# Mutating a minibinder against a DUF2845 protein

A valine stood out at the binding site, its greasy side chain set in a loop of serines, glutamates and a glycine. It belonged to the target, a DUF2845 domain-containing protein from Pseudomonadota, which was paired with a helical minibinder of 70 residues. All structures and binding outcomes described here were computed, not measured.

Target sequence: MKKLLLALFFVSAVSHAETTRVLDTRNYIVRIVEHCSEGEVSCQKISYTGTSKSNGKSIKLKGVSKSRMCGDGVTPCQFLGYEFKNGNVKYNVREDGTLEVIDRKGRVLVSERGEWQ

Starting binder: QRERIERYRERLERMGLGEFFETLERISRSGLSPEDKLEFAAQAAWHARRRLGPERAAAFIEAIEDLLLQ

The binder's third helix supplied most of the interface, reaching both the target's Glu38 to Val41 loop and its stretch from Arg68 to Phe79. Each variant was made from, and compared with, the best design so far, called the incumbent. Below, target residues are marked as such, and all others belong to the binder.

## Tryptophan at 20, glutamine at 40 and 47, methionine at 46

With tryptophan in place of Phe20, glutamine in place of Phe40 and His47, and methionine in place of Trp46, the binder was predicted to rank far below the incumbent. Met46 lost the tryptophan's packing against target Arg21, Phe79 and Glu95. Gln40 hydrogen-bonded to the backbone of target Pro76 but gave up the ring's contacts with target Val41 and Thr75. Trp20 bonded to the backbone of target Glu38, and Gln47 rested on target Phe79. Lost aromatic packing may have outweighed these gains, though no single mutation could be blamed.

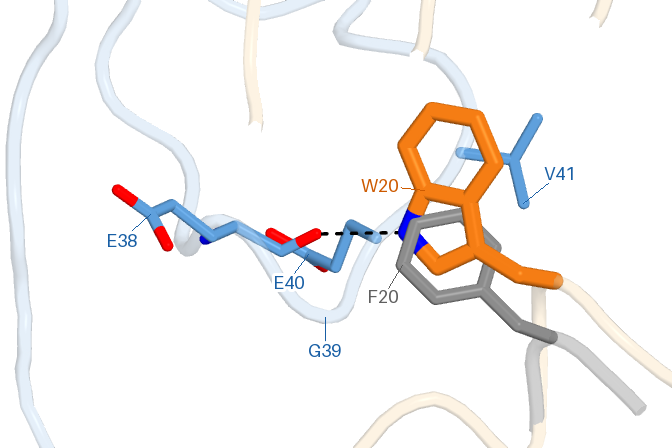
Tryptophan (orange) in place of Phe20 (gray), with target Glu38 to Val41 (blue). Only one of the repeated predictions is pictured each time, with dashes for its possible hydrogen bonds; the discussion ignores those that don't recur across predictions.

## Aspartate in place of Ala44

With the incumbent as the baseline, aspartate in place of Ala44 sharply lowered predicted affinity. The alanine had just grazed target Val41, and the variant could not be placed reliably on the target. Forcing a charge against that hydrophobic side chain was a plausible cause.

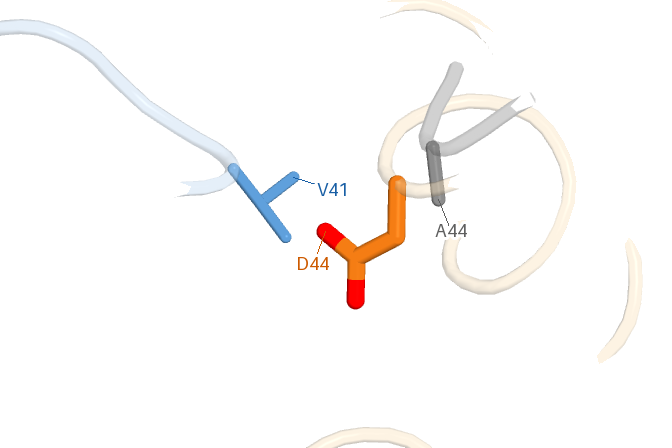
Aspartate in place of Ala44, overlaid on the earlier pose beside target Val41.

## Glutamate in place of Arg56

Glutamate in place of Arg56 sent predicted affinity down. The arginine had formed a salt bridge with target Glu38, whereas the glutamate found no lasting partner. New packing between Leu17 and target Glu38 apparently did not repay the lost attraction.

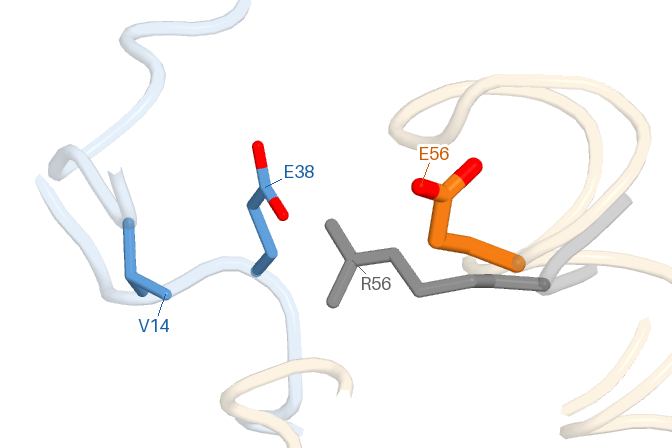
Glutamate in place of Arg56, with target Val14 and Glu38.

## Isoleucine in place of Phe40

Modeling suggested that, with isoleucine in place of Phe40, the binder lost much of its affinity. The ring had spanned target Val41 and Thr75, which lie in separate loops, and without it no dependable binding arrangement emerged. Since isoleucine is also hydrophobic, the ring's reach and flat shape probably mattered.

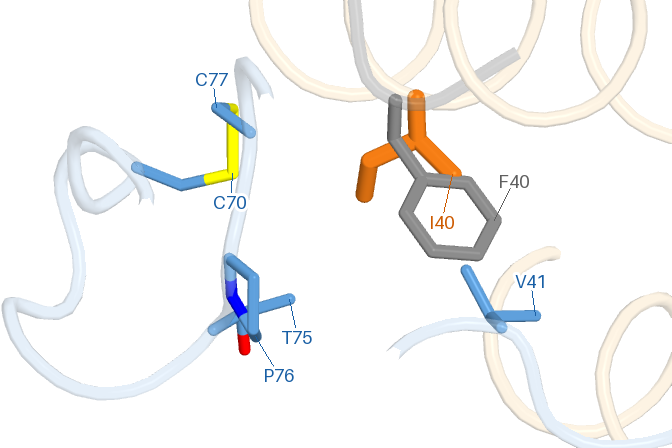
Isoleucine in place of Phe40, with target Val41, Thr75 and Pro76.

## Proline at 20, histidine at 39, phenylalanine at 46, glutamate at 50

Proline in place of Phe20, histidine in place of Glu39, phenylalanine in place of Trp46 and glutamate in place of Arg50 added up to a large predicted setback. Glu39 and Arg50 had formed salt bridges with target Arg68 and Glu34, respectively, and both aromatic residues had lain against the target. Proline also tends to disrupt helices. The complex was too uncertain to separate these possible causes.

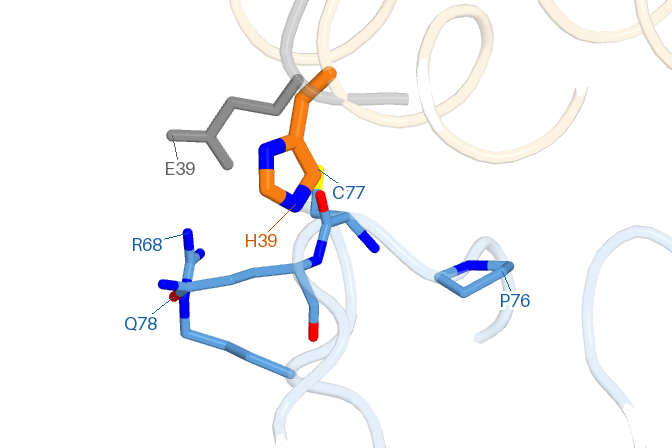
Histidine in place of Glu39, overlaid on the earlier pose near target Arg68 and Cys77.

## Phenylalanine in place of Ala44

With phenylalanine in place of Ala44, the binder was predicted to rank alongside the incumbent, which was retained. The ring packed against target Val41, which alanine had only brushed, while neighboring residues gained some contacts and lost others. The tolerance for bulk suggested that aspartate's difficulty here had been its charge.

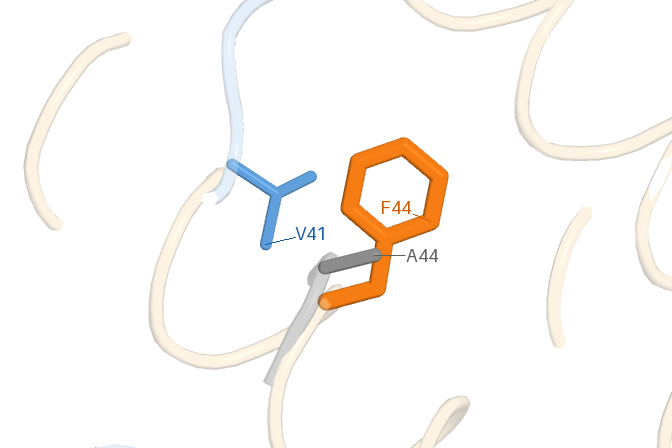
Phenylalanine in place of Ala44, with target Val41.

## Tyrosine in place of Gln43

Relative to the incumbent, tyrosine in place of Gln43 kept predicted affinity at baseline and was not adopted. Glutamine had hydrogen-bonded to the target backbone at Pro76 and Phe79. Tyrosine still lay against both but bonded to the backbone of target Val41 instead, seemingly an even trade.

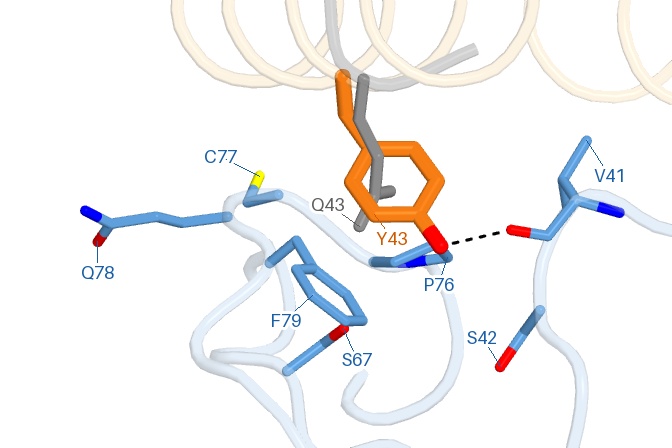
Tyrosine in place of Gln43, with target Val41, Pro76 and Phe79.

## Arginine at 39, alanine at 40, phenylalanine at 52, tyrosine at 56

For arginine in place of Glu39, alanine in place of Phe40, phenylalanine in place of Leu52 and tyrosine in place of Arg56, the affinity prediction pointed steeply down. The binder shifted, the salt bridges to target Arg68 and Glu38 disappeared, and Ala40 scarcely reached the target. Phe52 did gain packing against target Glu38. The result agreed with the single mutations at positions 40 and 56, although each mutation's share was unknown.

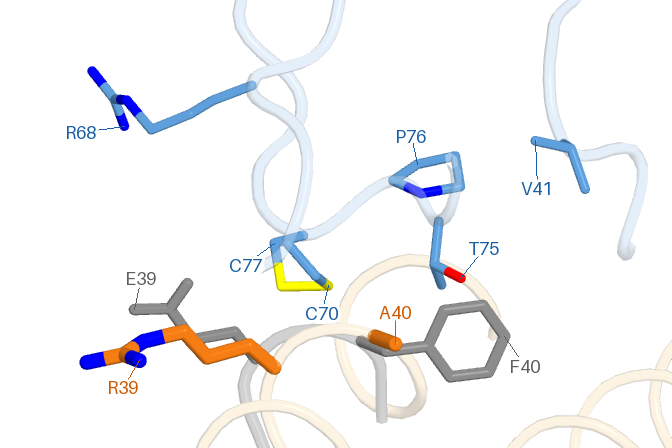
Alanine in place of Phe40 and arginine in place of Glu39, with target Val41, Arg68, Thr75 and Cys77.

## Tryptophan in place of Leu32

Modeling indicated that tryptophan in place of Leu32 cost a great deal of affinity. From a binder loop, leucine had nestled against target Cys70, Asp72 and Thr75. The variant found no convincing placement, perhaps because the indole ring was too large for that space.

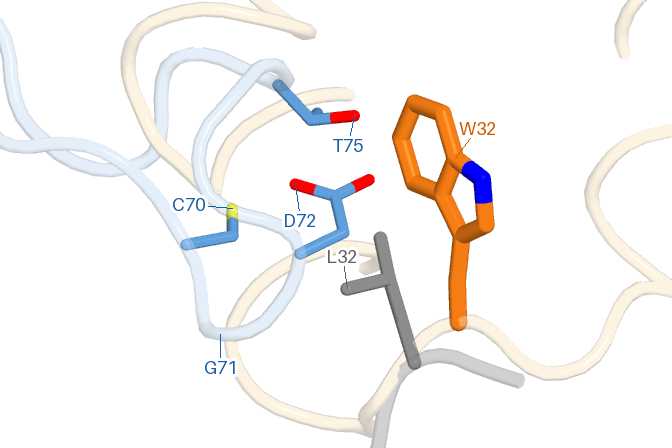
Tryptophan in place of Leu32, overlaid on the earlier pose near target Cys70, Asp72 and Thr75.

## Threonine in place of Arg51

Threonine in place of Arg51 amounted to a predicted setback. From the third helix, arginine had made a salt bridge with target Glu34 and a hydrogen bond to the backbone of target Glu40. Threonine made neither, presumably for want of length and charge.

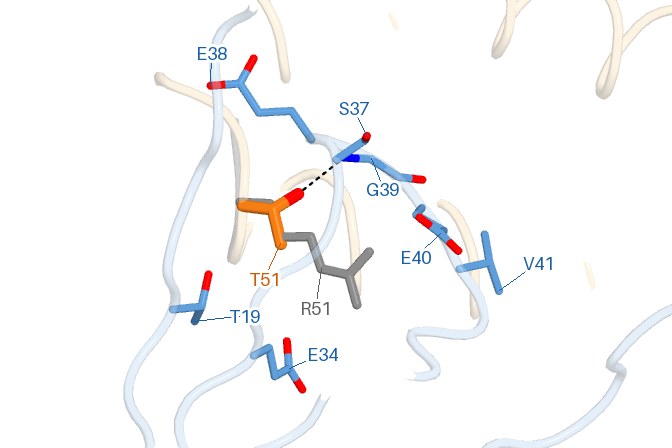
Threonine in place of Arg51, with target Thr19, Glu34 and Glu40.

## Tryptophan in place of Phe20

With tryptophan in place of Phe20 as its only mutation, the binder was predicted to rank above the incumbent, and replaced it. This second-helix position kept its packing against target Glu38 and Gly39, let go of target Val41 and gained a hydrogen bond to target Glu38. The indole NH, a donor that phenylalanine lacks, probably explained the benefit, which the accompanying mutations had masked in the first variant.

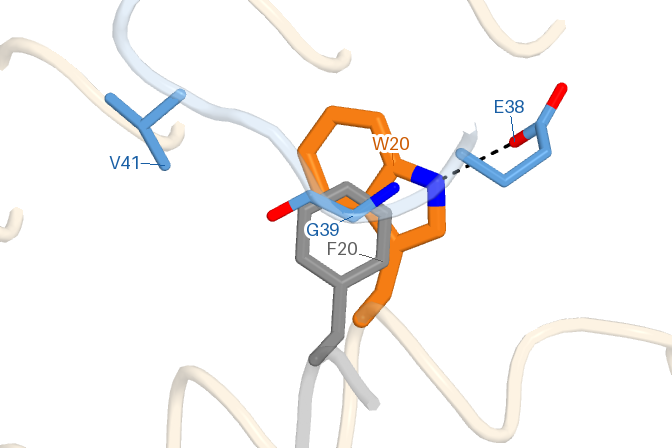
Tryptophan in place of Phe20, with target Glu38, Gly39 and Val41.

## Glutamine in place of His47

Against the new incumbent, glutamine in place of His47 lowered predicted affinity. In this background, histidine had packed against target Val41 and Phe79 and hydrogen-bonded to the valine's backbone. Glutamine only skimmed both residues, which likely accounted for the loss.

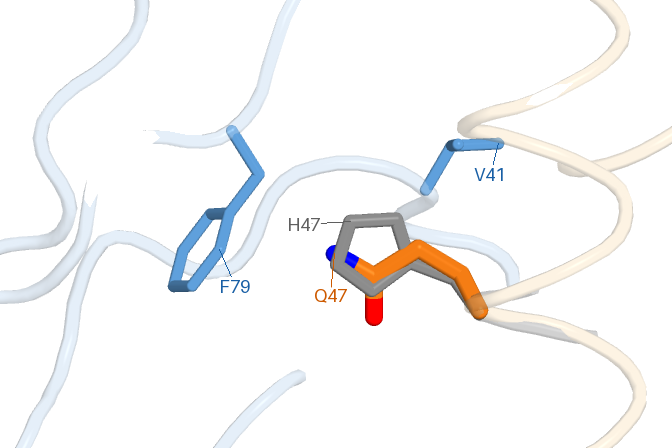
Glutamine in place of His47, with target Val41 and Phe79.

## Arginine in place of Gln43

Arginine in place of Gln43 drove predicted affinity far down, leaving no trustworthy complex. Glutamine had sat among target Val41, Gln78 and Phe79 while bonding to the target backbone. Because bulky tyrosine had been tolerated earlier, arginine's charge or bonding geometry seemed a likelier obstacle than size alone.

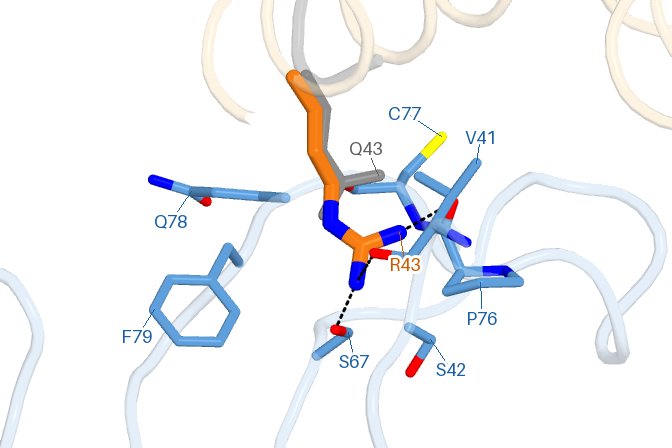
Arginine in place of Gln43, with target Val41, Pro76, Gln78 and Phe79.

## Methionine in place of Asp36

Modeling suggested that, with methionine in place of Asp36, the binder suffered a large loss of affinity. Early in the third helix, aspartate had fitted against target Cys70 and Cys77 and hydrogen-bonded to the backbone of target Gly71. Methionine is longer and poorly suited to such a bond, which may explain why the variant's placement was uncertain.

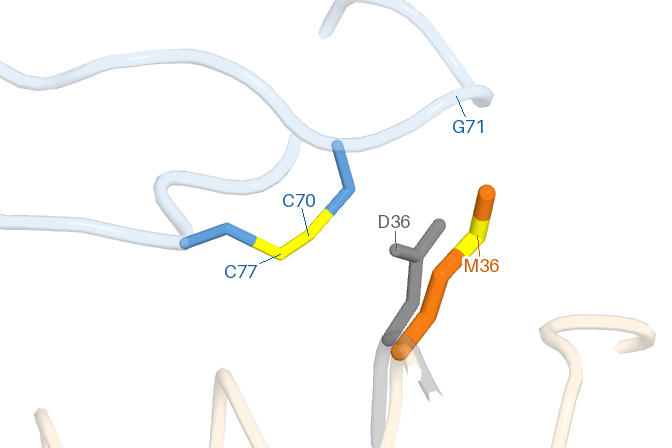
Methionine in place of Asp36, with target Cys70, Gly71 and Cys77.

## Glutamine in place of Asp36

The predicted verdict on glutamine in place of Asp36 was another large setback, again without a reliable complex. Glutamine can form hydrogen bonds, so polarity alone seemed insufficient. The fit against target Gly71 may have required aspartate's short reach, its charge, or both.

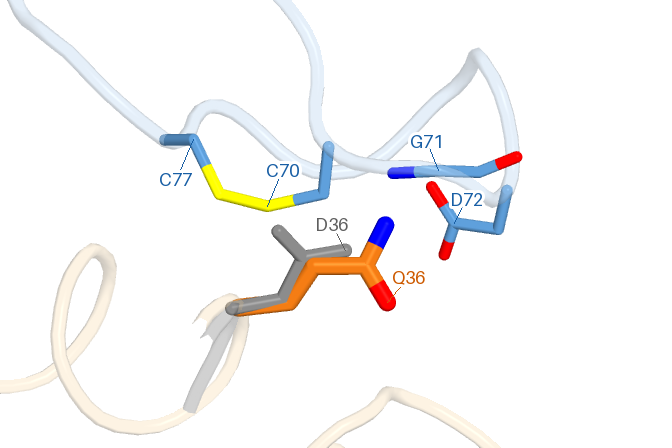
Glutamine in place of Asp36, overlaid on the earlier pose near target Cys70, Gly71 and Cys77.

## Alanine in place of Glu19

With alanine in place of Glu19, the binder was predicted to rank above the incumbent, and the mutation was carried forward with Trp20. Both side chains packed against target Glu38 from the second helix, so alanine may have preserved the contact while relieving repulsion between two acids. Elsewhere, Gln43 gained a hydrogen bond to target Ser67.

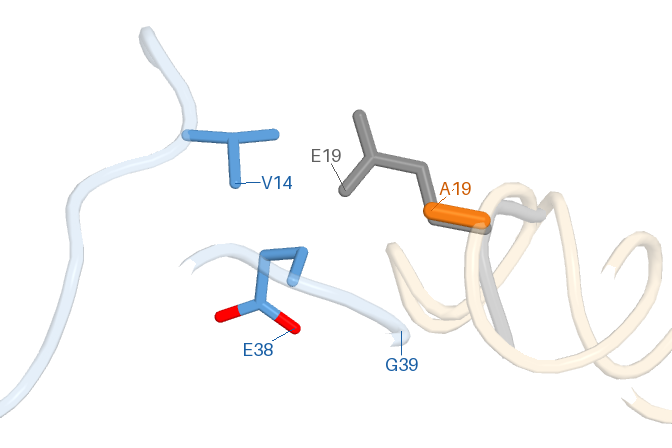
Alanine in place of Glu19, with target Glu38 and Gly39.

## Glutamate at 2, valine at 27, glutamine at 47, leucine at 64

With the incumbent as the baseline, glutamate in place of Arg2, valine in place of Ile27, glutamine in place of His47 and leucine in place of Ile64 raised predicted affinity, and all were kept. Positions 2 and 64 had no persistent target contact before or after, and position 27 stayed at the fringe of target Thr75. Gln47 exchanged histidine's packing for a hydrogen bond to the backbone of target Val41, while Leu32 and Phe40 extended their packing to target Gly71 and Pro76, respectively. Gln47 alone had been unfavorable earlier, and the contacts did not reveal which mutation made the difference.

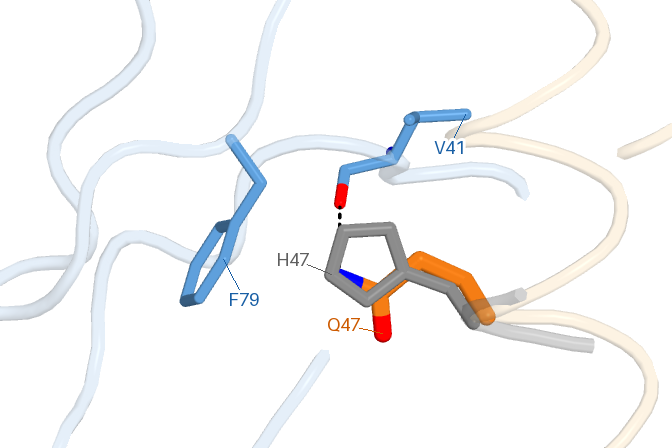
Glutamine in place of His47, beside target Val41 and Phe79.

## Tyrosine in place of Glu39

Tyrosine in place of Glu39 left predicted affinity flat, so the incumbent stayed. The salt bridge with target Arg68 vanished, but the ring kept contact with target Cys77 and reached target Gln78. Either the bridge contributed little or the added packing offset its loss.

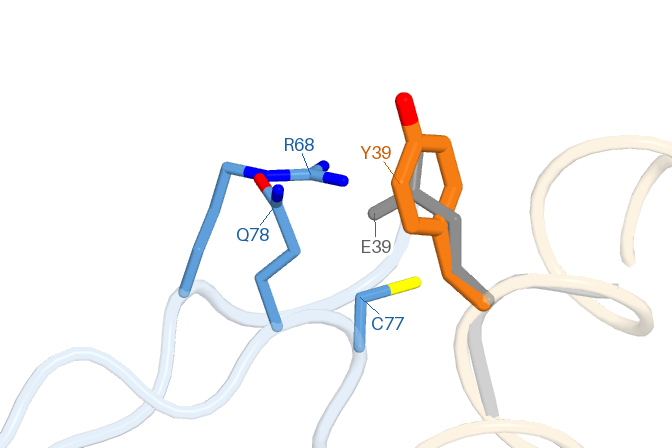
Tyrosine in place of Glu39, with target Arg68, Cys77 and Gln78.

## Histidine at 32, tryptophan at 50, methionine at 51, phenylalanine at 52

Modeling suggested that, with histidine in place of Leu32, tryptophan in place of Arg50, methionine in place of Arg51 and phenylalanine in place of Leu52, affinity fell greatly. No credible arrangement remained. Leu32 had packed against the target's Cys70 loop, Arg50 had paired with target Glu34, and Arg51 had bonded to the target backbone at Ser37 and Glu40. Losing any of these could have contributed.

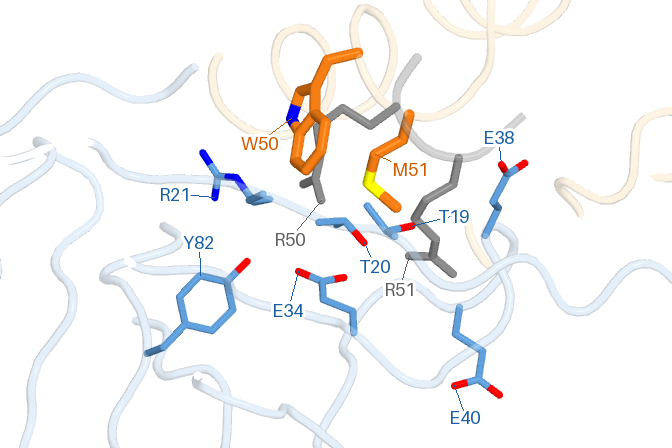
Methionine in place of Arg51 and tryptophan in place of Arg50, with target Arg21, Glu34 and Glu40.

## The final design

The best design overall carried Glu2, Ala19, Trp20, Val27, Gln47 and Leu64, and was predicted to rank far above the starting binder, with a confidently modeled interface.

Final binder: QEERIERYRERLERMGLGAWFETLERVSRSGLSPEDKLEFAAQAAWQARRRLGPERAAAFIEALEDLLLQ

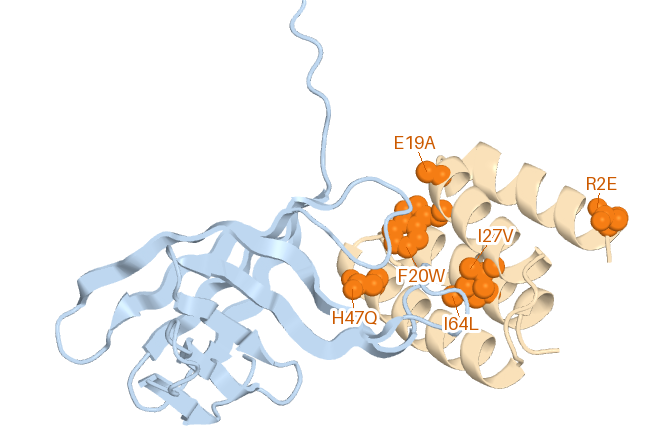
The final complex, with the target pale blue, the binder pale orange and side chains that differ from the start as orange spheres.

## What this target wants from a binder

The predictions favored a close fit along the target's Cys70 to Phe79 stretch: a moderately sized leucine at binder position 32, a short aspartate at 36, an aromatic phenylalanine at 40 that also reached target Val41, and an uncharged hydrogen-bonding residue at 43. Around the target's acidic Glu34 and Glu38, they favored arginines at binder positions 51 and 56, a hydrogen-bonding tryptophan at 20 and a small, neutral alanine at 19. Trp46 and Arg50 remained in the interface but were never tested alone.

Positions 39 and 44 accepted aromatic rings without predicted gain, and glutamine at 47 appeared to depend on its context. The predictions argued against aspartate at 44, arginine at 43, acids at 19 or 56, smaller side chains at 40, longer ones at 36 and a bulky ring at 32.